# Fitting a minibinder to ribosomal protein uL24

The target is uL24, a protein of the large ribosomal subunit of *Archaeoglobus fulgidus*. Its binding site lies mainly on helices, with neighboring strands and loops, and mixes positively charged side chains with exposed hydrophobic ones.

Target sequence: MAVPKSKQPRKQRRWLYKTAKLHERHKLLHATLSKDLRKKYGKRAIRVRKGDKVRIMRGQFAGHEGRVLEVDMKRCRITVDGVTVTKADGTEVAVPIHPSNVMITDFGEVDEVRKKILER

The starting binder, 94 residues long: MSLEDRFWEVFDLYLEAVLYDEDEEAERYEREAQRLLERIARRGGAERFREAIRREGRERIERFLRERGVSDPDVIIEFGVEFLEIYRELLEEQ

The two are predicted to dock like this:
């Protein structure tokens, strides 16, 4: 097997790194399906969306169920209805949750794309 | 068909692969898109195409998702915009 010559300039490796990081963030937005959903569709995980019903599996809010309110791609976090903390001034602030710490128990909207993913 | 037209065709295929979680397909189209941009840079016209991507890229992603009936498109829009920005930077540095 021939050893390839020295190749890409540092600039080329920089954007390969950037695209790899972008894909990593997209993957981190996937959450595990409940046992019932996994049995029904034969899939272990799917990208979480607004409106999905989730159960928090770990951390301070473990056991809480609620609908996903926001999905933040840049930070790889979601917010869940009812998952808040009260600040000293009385304001409630949503607590960002890692999708790896939740389980999807019911879907919100199932558009044609999501239907095809689930039925593969 | 121009190199630019071919790039947009490949970009649509890339977006579809990402939308459906087809990782191996997405990697193939990403590499093809990169090769097309390198050819555009060698031929000339990289700056003009960088500007076209800036001007037209977001609307193209939005149309792509609308045509497919995606009901919660924001994450994929942000993904596509960031992807195109990476390639705009590639063209700038050529």
């Amino acid at each position: 097997m021939a050893v390839p010559k020295s190749k890409q300039p540092r600039k080329q490796r920089r954007w390969l790194y950037k695209t790899a990081k972008l894909h990593e963030r997209h993957k981190l937005l996937h959450a595990t399906l409940s046992k019932d959903l996994r049995k029904k569709y034969g899939k272990r995980a799917i990208r979480v969306r607004k409106g999905d019903k989730v159960r928090i599996m770990r951390g301070q809010f473990a056991g809480h169920e609620g609908r996903v309110l926001e999905v933040d791609m840049k930070r790889c976090r979601i917010t869940v209805d009812g998952v808040t903390v009260t600040k000293a001034d009385g304001t409630e602030v949503a607590v960002p949750i890692h999708p790896s710490n939740v389980m999807i128990t019911d879907f919100g909207e199932v558009d044609e794309v999501r239907k095809k993913i689930l039925e593969r | 068909m121009s190199l630019e037209d071919r790039f947009w065709e490949v970009f649509d295929l890339y977006l579809e692969a990402v939308l459906y979680d087809e990782d191996e397909e997405a990697e193939r189209y990403e590499r093809e898109a990169q090769r097309l941009l390198e050819r555009i840079a060698r031929r000339g016209g990289a700056e003009r195409f960088r500007e076209a991507i800036r001007r037209e890229g977001r609307e193209r992603i939005e149309r792509f998702l609308r045509e497919r009936g995606v009901s919660d498109p924001d994450v994929i829009i942000e993904f596509g915009v960031e992807f195109l920005e990476i390639y705009r930077e590639l063209l700038e540095e050529q």

All structures and outcomes here come from computation, and none has been measured. Each candidate is built on the best design so far and compared with it. Residues belong to the binder unless marked as the target's.

## 1. M1Q, V75D and G80S

V75, on helix 4, rests against target R47, V71 and M73, while M1 and G80 make no lasting contact. What follows from M1Q, V75D and G80S?

The calculation strongly disfavors this candidate. D75 keeps only target M73, S80 grazes target L22, and the binder shifts position. Placing a charge against a partly hydrophobic patch is a likely cost, though the other swaps may contribute.

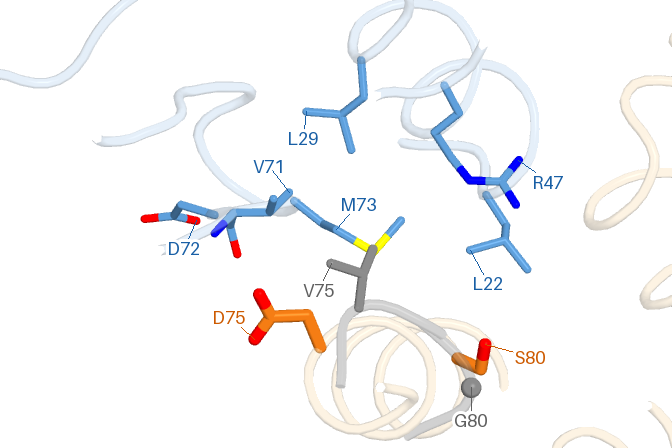
V75D and G80S near target L22, R47, V71 and M73, with old side chains in gray, new ones in orange and target residues in blue. The close-ups each come from a single predicted structure, whose polar contacts are dashed; the description keeps to bonds found in a majority of the models.

## 2. Y14H, F79Y and L90F

Y14, on helix 1, hydrogen-bonds to target H23. On helix 4, F79 lies among target L22, H23, H26 and M73, and L90 meets target W15. How do Y14H, F79Y and L90F fare?

They are predicted to be tolerated, without being carried forward. H14 only brushes target H23, but Y79 now hydrogen-bonds to it, and F90 stays on target W15. One hydrogen bond may be standing in for the other.

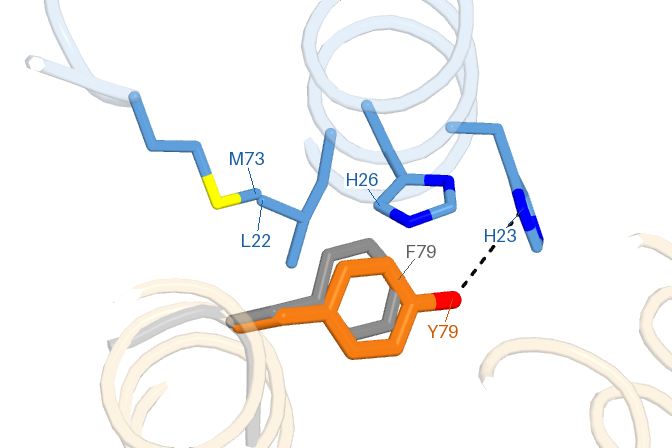
F79Y among target L22, H23, H26 and M73.

## 3. E30V

E30, on helix 2, lies against target T19 and hydrogen-bonds to it. What happens when E30V removes its polar tip?

The swap is predicted to be harmless, and the starting design stays. V30 makes only light contact with target L16 and T19, which suggests that the hydrogen bond is dispensable.

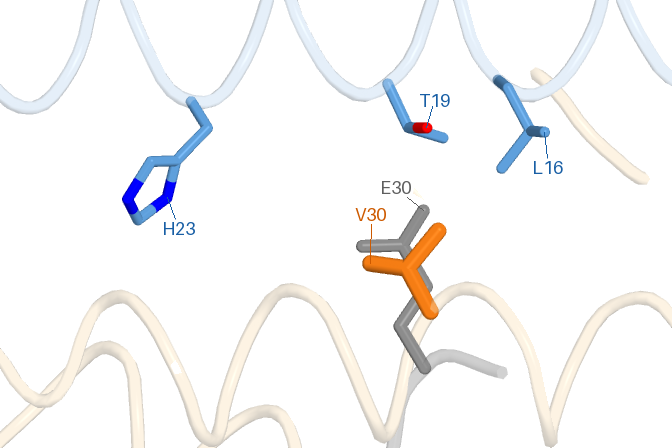
E30V beside target L16, T19 and H23.

## 4. Y20I, E22Y and E78Q

Y20, on helix 1, covers target V113 and K116. Loop residue E22 forms a salt bridge with target R120, and E78 on helix 4 grazes target M73. What do Y20I, E22Y and E78Q do?

Together they are predicted to be harmful. I20 keeps a backbone hydrogen bond to target R120 but loses the tyrosine's packing, Y22 trades the salt bridge for simple contact, and the binder shifts. Those losses probably outweigh the new hydrogen bonds from Q78 to the backbone of target V71 and M73.

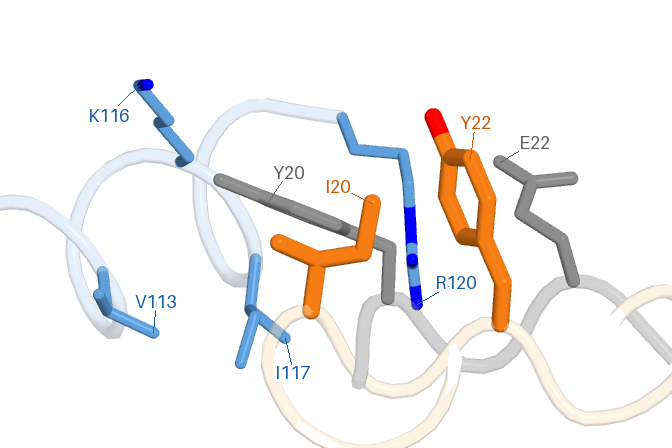
Y20I and E22Y with target V113, K116, I117 and R120.

## 5. I76M

I76, on helix 4, leans on target R47. How does I76M, a move to an unbranched side chain, compare?

The calculation favors it, making this the best design so far. M76 leaves target R47 and brushes target H26, while E30 and Q34 on helix 2 gain contact with target L16. Flexible methionine may let the helices settle differently, but its own contacts do not explain the gain.

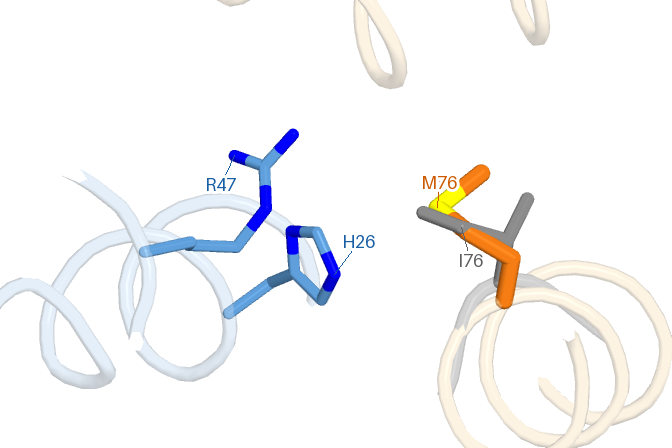
I76M with target H26 and R47.

## 6. F83S, L90M and E93R

Along helix 4, F83 touches target T19 and L22, L90 meets target W15, and E93 forms a salt bridge with target R14. What comes of F83S, L90M and E93R?

The calculation is indifferent, so these swaps are left behind. S83 scarcely reaches target L22, and R93 puts a positive charge near target R14. Both M90 and R93 lie against target W15, which may offset those apparent costs.

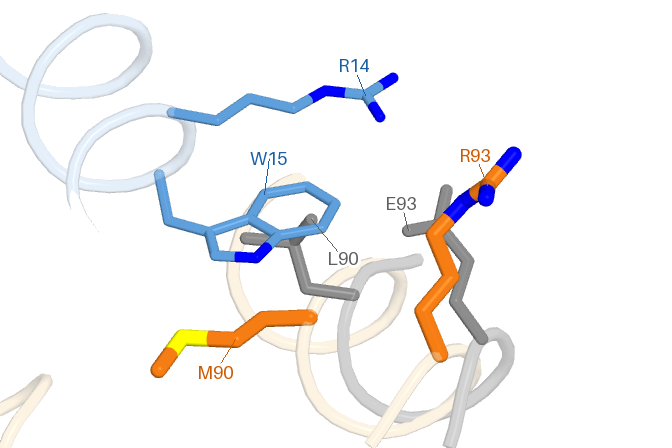
E93R and L90M near target R14 and W15.

## 7. A26S and L90I

A26, on helix 2, just reaches target H23, and L90 sits on target W15. Do A26S and L90I make a difference?

The pair is predicted to be harmless, with no gain to keep. S26 and I90 have the same partners as their predecessors, so target W15 seems to accept differently shaped hydrophobic neighbors.

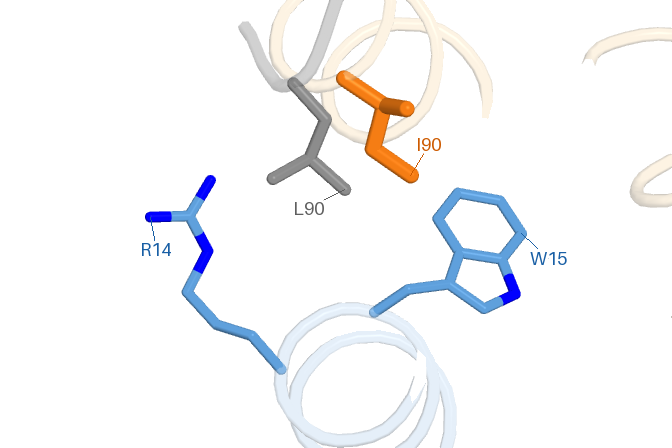
L90I beside target R14 and W15.

## 8. R68V, E89D and L90F

R68, on helix 3, skims target E112 and V113. On helix 4, E89 grazes target K18 and L90 contacts target W15. Where do R68V, E89D and L90F lead?

This set is predicted to be tolerated, leaving the I76M design in place. V68 remains peripheral, and D89 and F90 both touch target W15. Q34 and L37 lose that ring, so the changes around it may cancel.

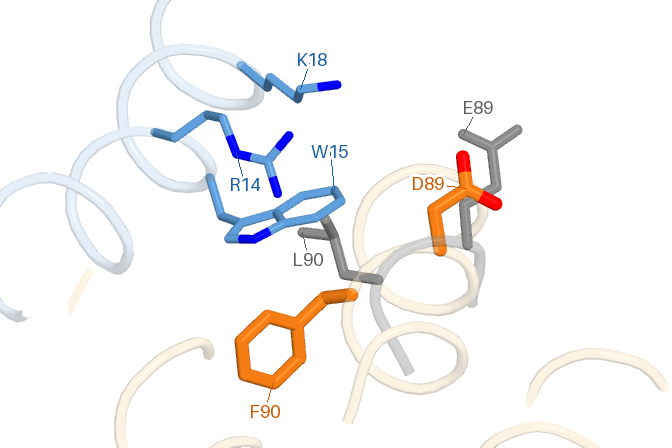
L90F and E89D with target R14, W15 and K18.

## 9. E30W and V75Y

E30 now contacts target L16 and hydrogen-bonds to target T19 and the backbone of target A20. V75 rests on target V71 and M73. What happens with the bulkier E30W and V75Y?

They are neither favored nor disfavored by the calculation, and are not kept. W30 stays on target T19 and A20. Y75 retains valine's partners, reaches target L29 and R47, and hydrogen-bonds to target H26. There appears to be room for rings here, though broader contact need not improve predicted binding.

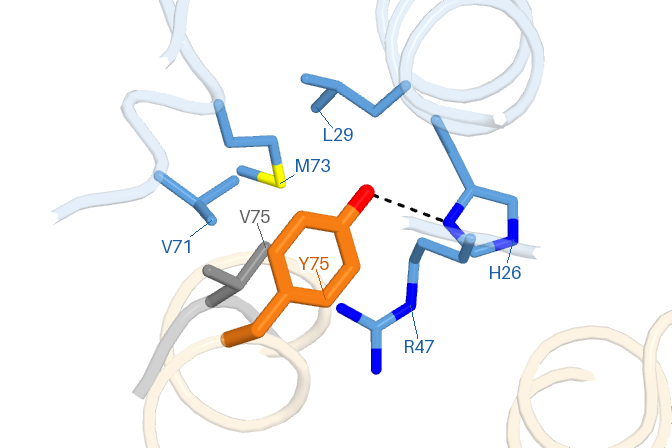
V75Y among target H26, L29, R47, V71 and M73.

## 10. E30Q, Q34E and I53L

On helix 2, E30 engages target L16, T19 and A20, and Q34 lies against target W15 and L16. I53, on helix 3, has no lasting target contact. How do E30Q, Q34E and I53L turn out?

The combination is predicted to be damaging. Q30 only grazes target T19, E34 loses target L16, and L53 stays off the interface. L37 and E38 also lose target W15. A looser helix 2 is a possible cause, though similar losses are tolerated in other candidates.

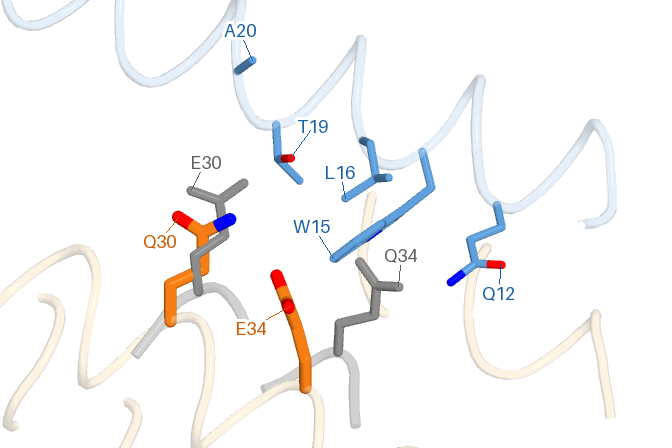
Q34E and E30Q near target Q12, W15, L16, T19 and A20.

## 11. V18D, Q34F and E82F

V18, on helix 1, touches target H23, and Q34 meets target W15 and L16. E82, on helix 4, contacts target L22 and forms a salt bridge with target R25. What is the effect of V18D, Q34F and E82F?

It is predicted to be severely damaging. D18 bonds to target H26 and R47, and both phenylalanines find packing partners, but F82 cannot keep the salt bridge. The binder shifts, and E22 and D23 lose their bridges to target R120 and K27. Lost charge pairing and the cost of stripping water from D18 are plausible causes.

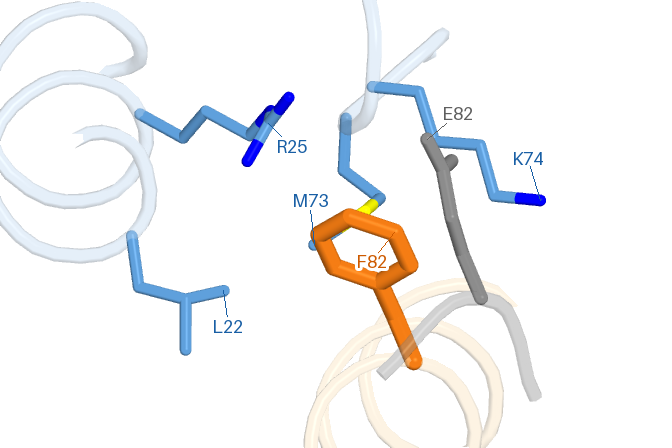
E82F with target L22, R25, M73 and K74.

## 12. Q34E

Q34 still lies against target W15 and L16. What does Q34E do alone?

The swap is predicted to be tolerated, and is not adopted. E34 forms a salt bridge with target R13 and a hydrogen bond to target W15, while E30 loses contacts, perhaps an even trade. The penalty in candidate 10 therefore seems to require E30Q or I53L, possibly in combination with Q34E.

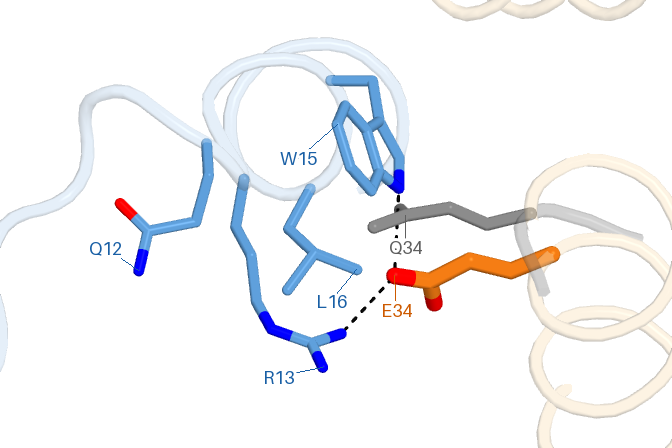
Q34E beside target Q12, R13, W15 and L16.

## 13. Q34E and R43E

R43 shares helix 2 with Q34 but makes no lasting target contact. What if the charge reversal R43E accompanies Q34E?

The calculation sees little change, and the I76M design stays. E43 remains off the interface, and E34 merely brushes target Q12 and L16. The outcome is similar without the bridge to target R13, suggesting that it matters little.

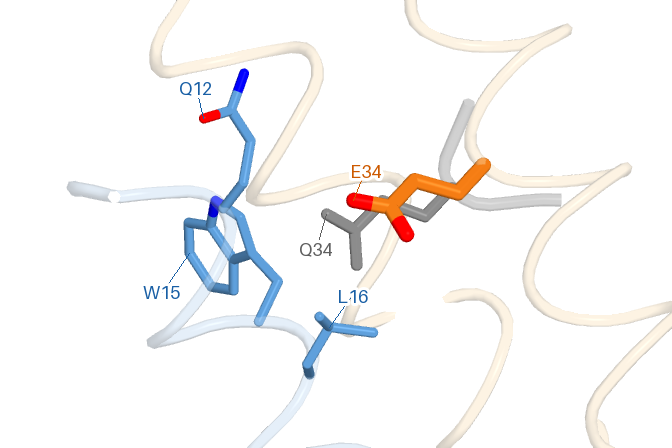
Q34E with target Q12, W15 and L16.

## 14. Y14H, E27R and E30V

Y14 now only grazes target H23. On helix 2, E27 has no lasting target partner, while E30 engages target L16, T19 and A20. How do Y14H, E27R and E30V compare?

They are predicted to be helpful, and all are carried forward. H14 hydrogen-bonds to target H23, R27 brushes it, and V30 rests on target T19. V18 and M76 also settle against target H26. A closer fit around these histidines may be responsible. Y14H and E30V each appeared in neutral candidates earlier, so the gain could depend on E27R, the combination or the presence of M76.

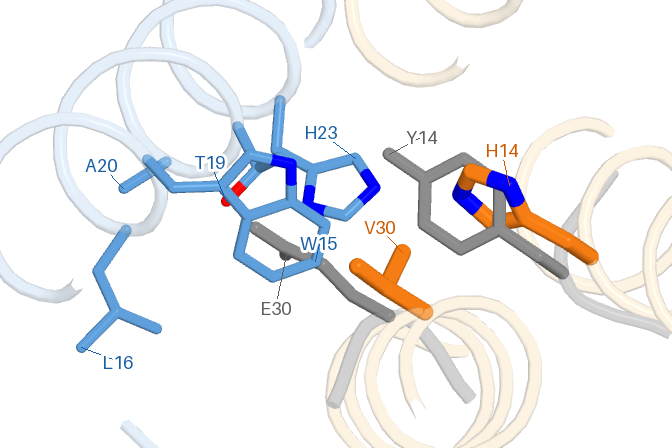
E30V and Y14H near target W15, L16, T19, A20 and H23.

## 15. Y87A and L90F

Y87 and L90, a turn apart on helix 4, both touch target W15. What happens when Y87A shrinks one and L90F enlarges the other?

The pair is predicted to be advantageous and is kept. A87 hardly reaches target W15, F90 spans target K11 and W15, and A33 and L37 close in on the tryptophan. L90F brought no gain in candidates that retained Y87, so removing the tyrosine may make room for better packing, although neither swap is tested alone.

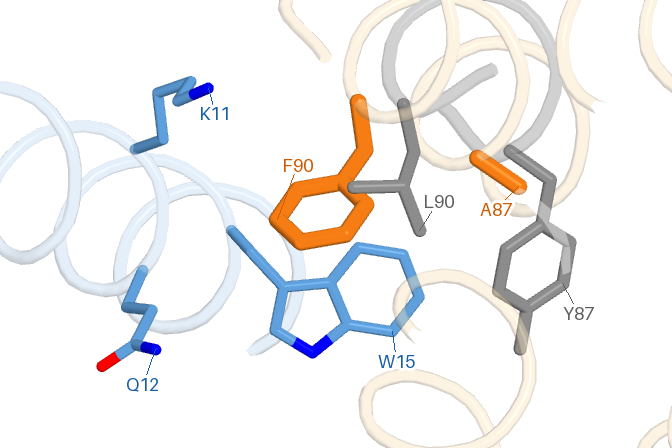
L90F and Y87A with target K11, Q12 and W15.

## The resulting design

Candidate 15 is the best overall. It carries Y14H, E27R, E30V, I76M, Y87A and L90F, and the calculation strongly favors it over the start.

Its sequence: MSLEDRFWEVFDLHLEAVLYDEDEEARRYVREAQRLLERIARRGGAERFREAIRREGRERIERFLRERGVSDPDVMIEFGVEFLEIAREFLEEQ

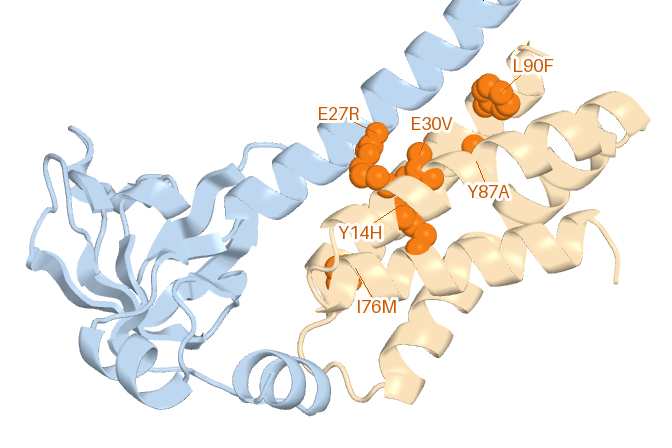
The whole final complex, with the target in pale blue, the binder in pale orange and side chains that differ from the start as orange spheres.

## What this target wants from a binder

The predictions favor a largely hydrophobic surround for target W15, built from V30, A33, L37, F83, I86 and F90. Position 90 accepts several hydrophobic side chains, with phenylalanine favored alongside alanine at 87. F79 covers target L22, H23 and H26, methionine is preferred to isoleucine at 76, and H14 offers target H23 a hydrogen bond. Position 75 suits valine or tyrosine against target V71 and M73.

Around this center, the favored design keeps aromatic Y20 on target V113, K116 and I117, and pairs acidic D23, D74 and E82 with target K27, K50 and R25, respectively.

Candidates with aspartate at 18 or 75 are the most strongly disfavored, and replacing Y20 and E22 also looks risky. Each of these changes comes with other swaps, so individual blame is uncertain. All those candidates shift the binder, however, and the predictions favor preserving its position while refining the packing.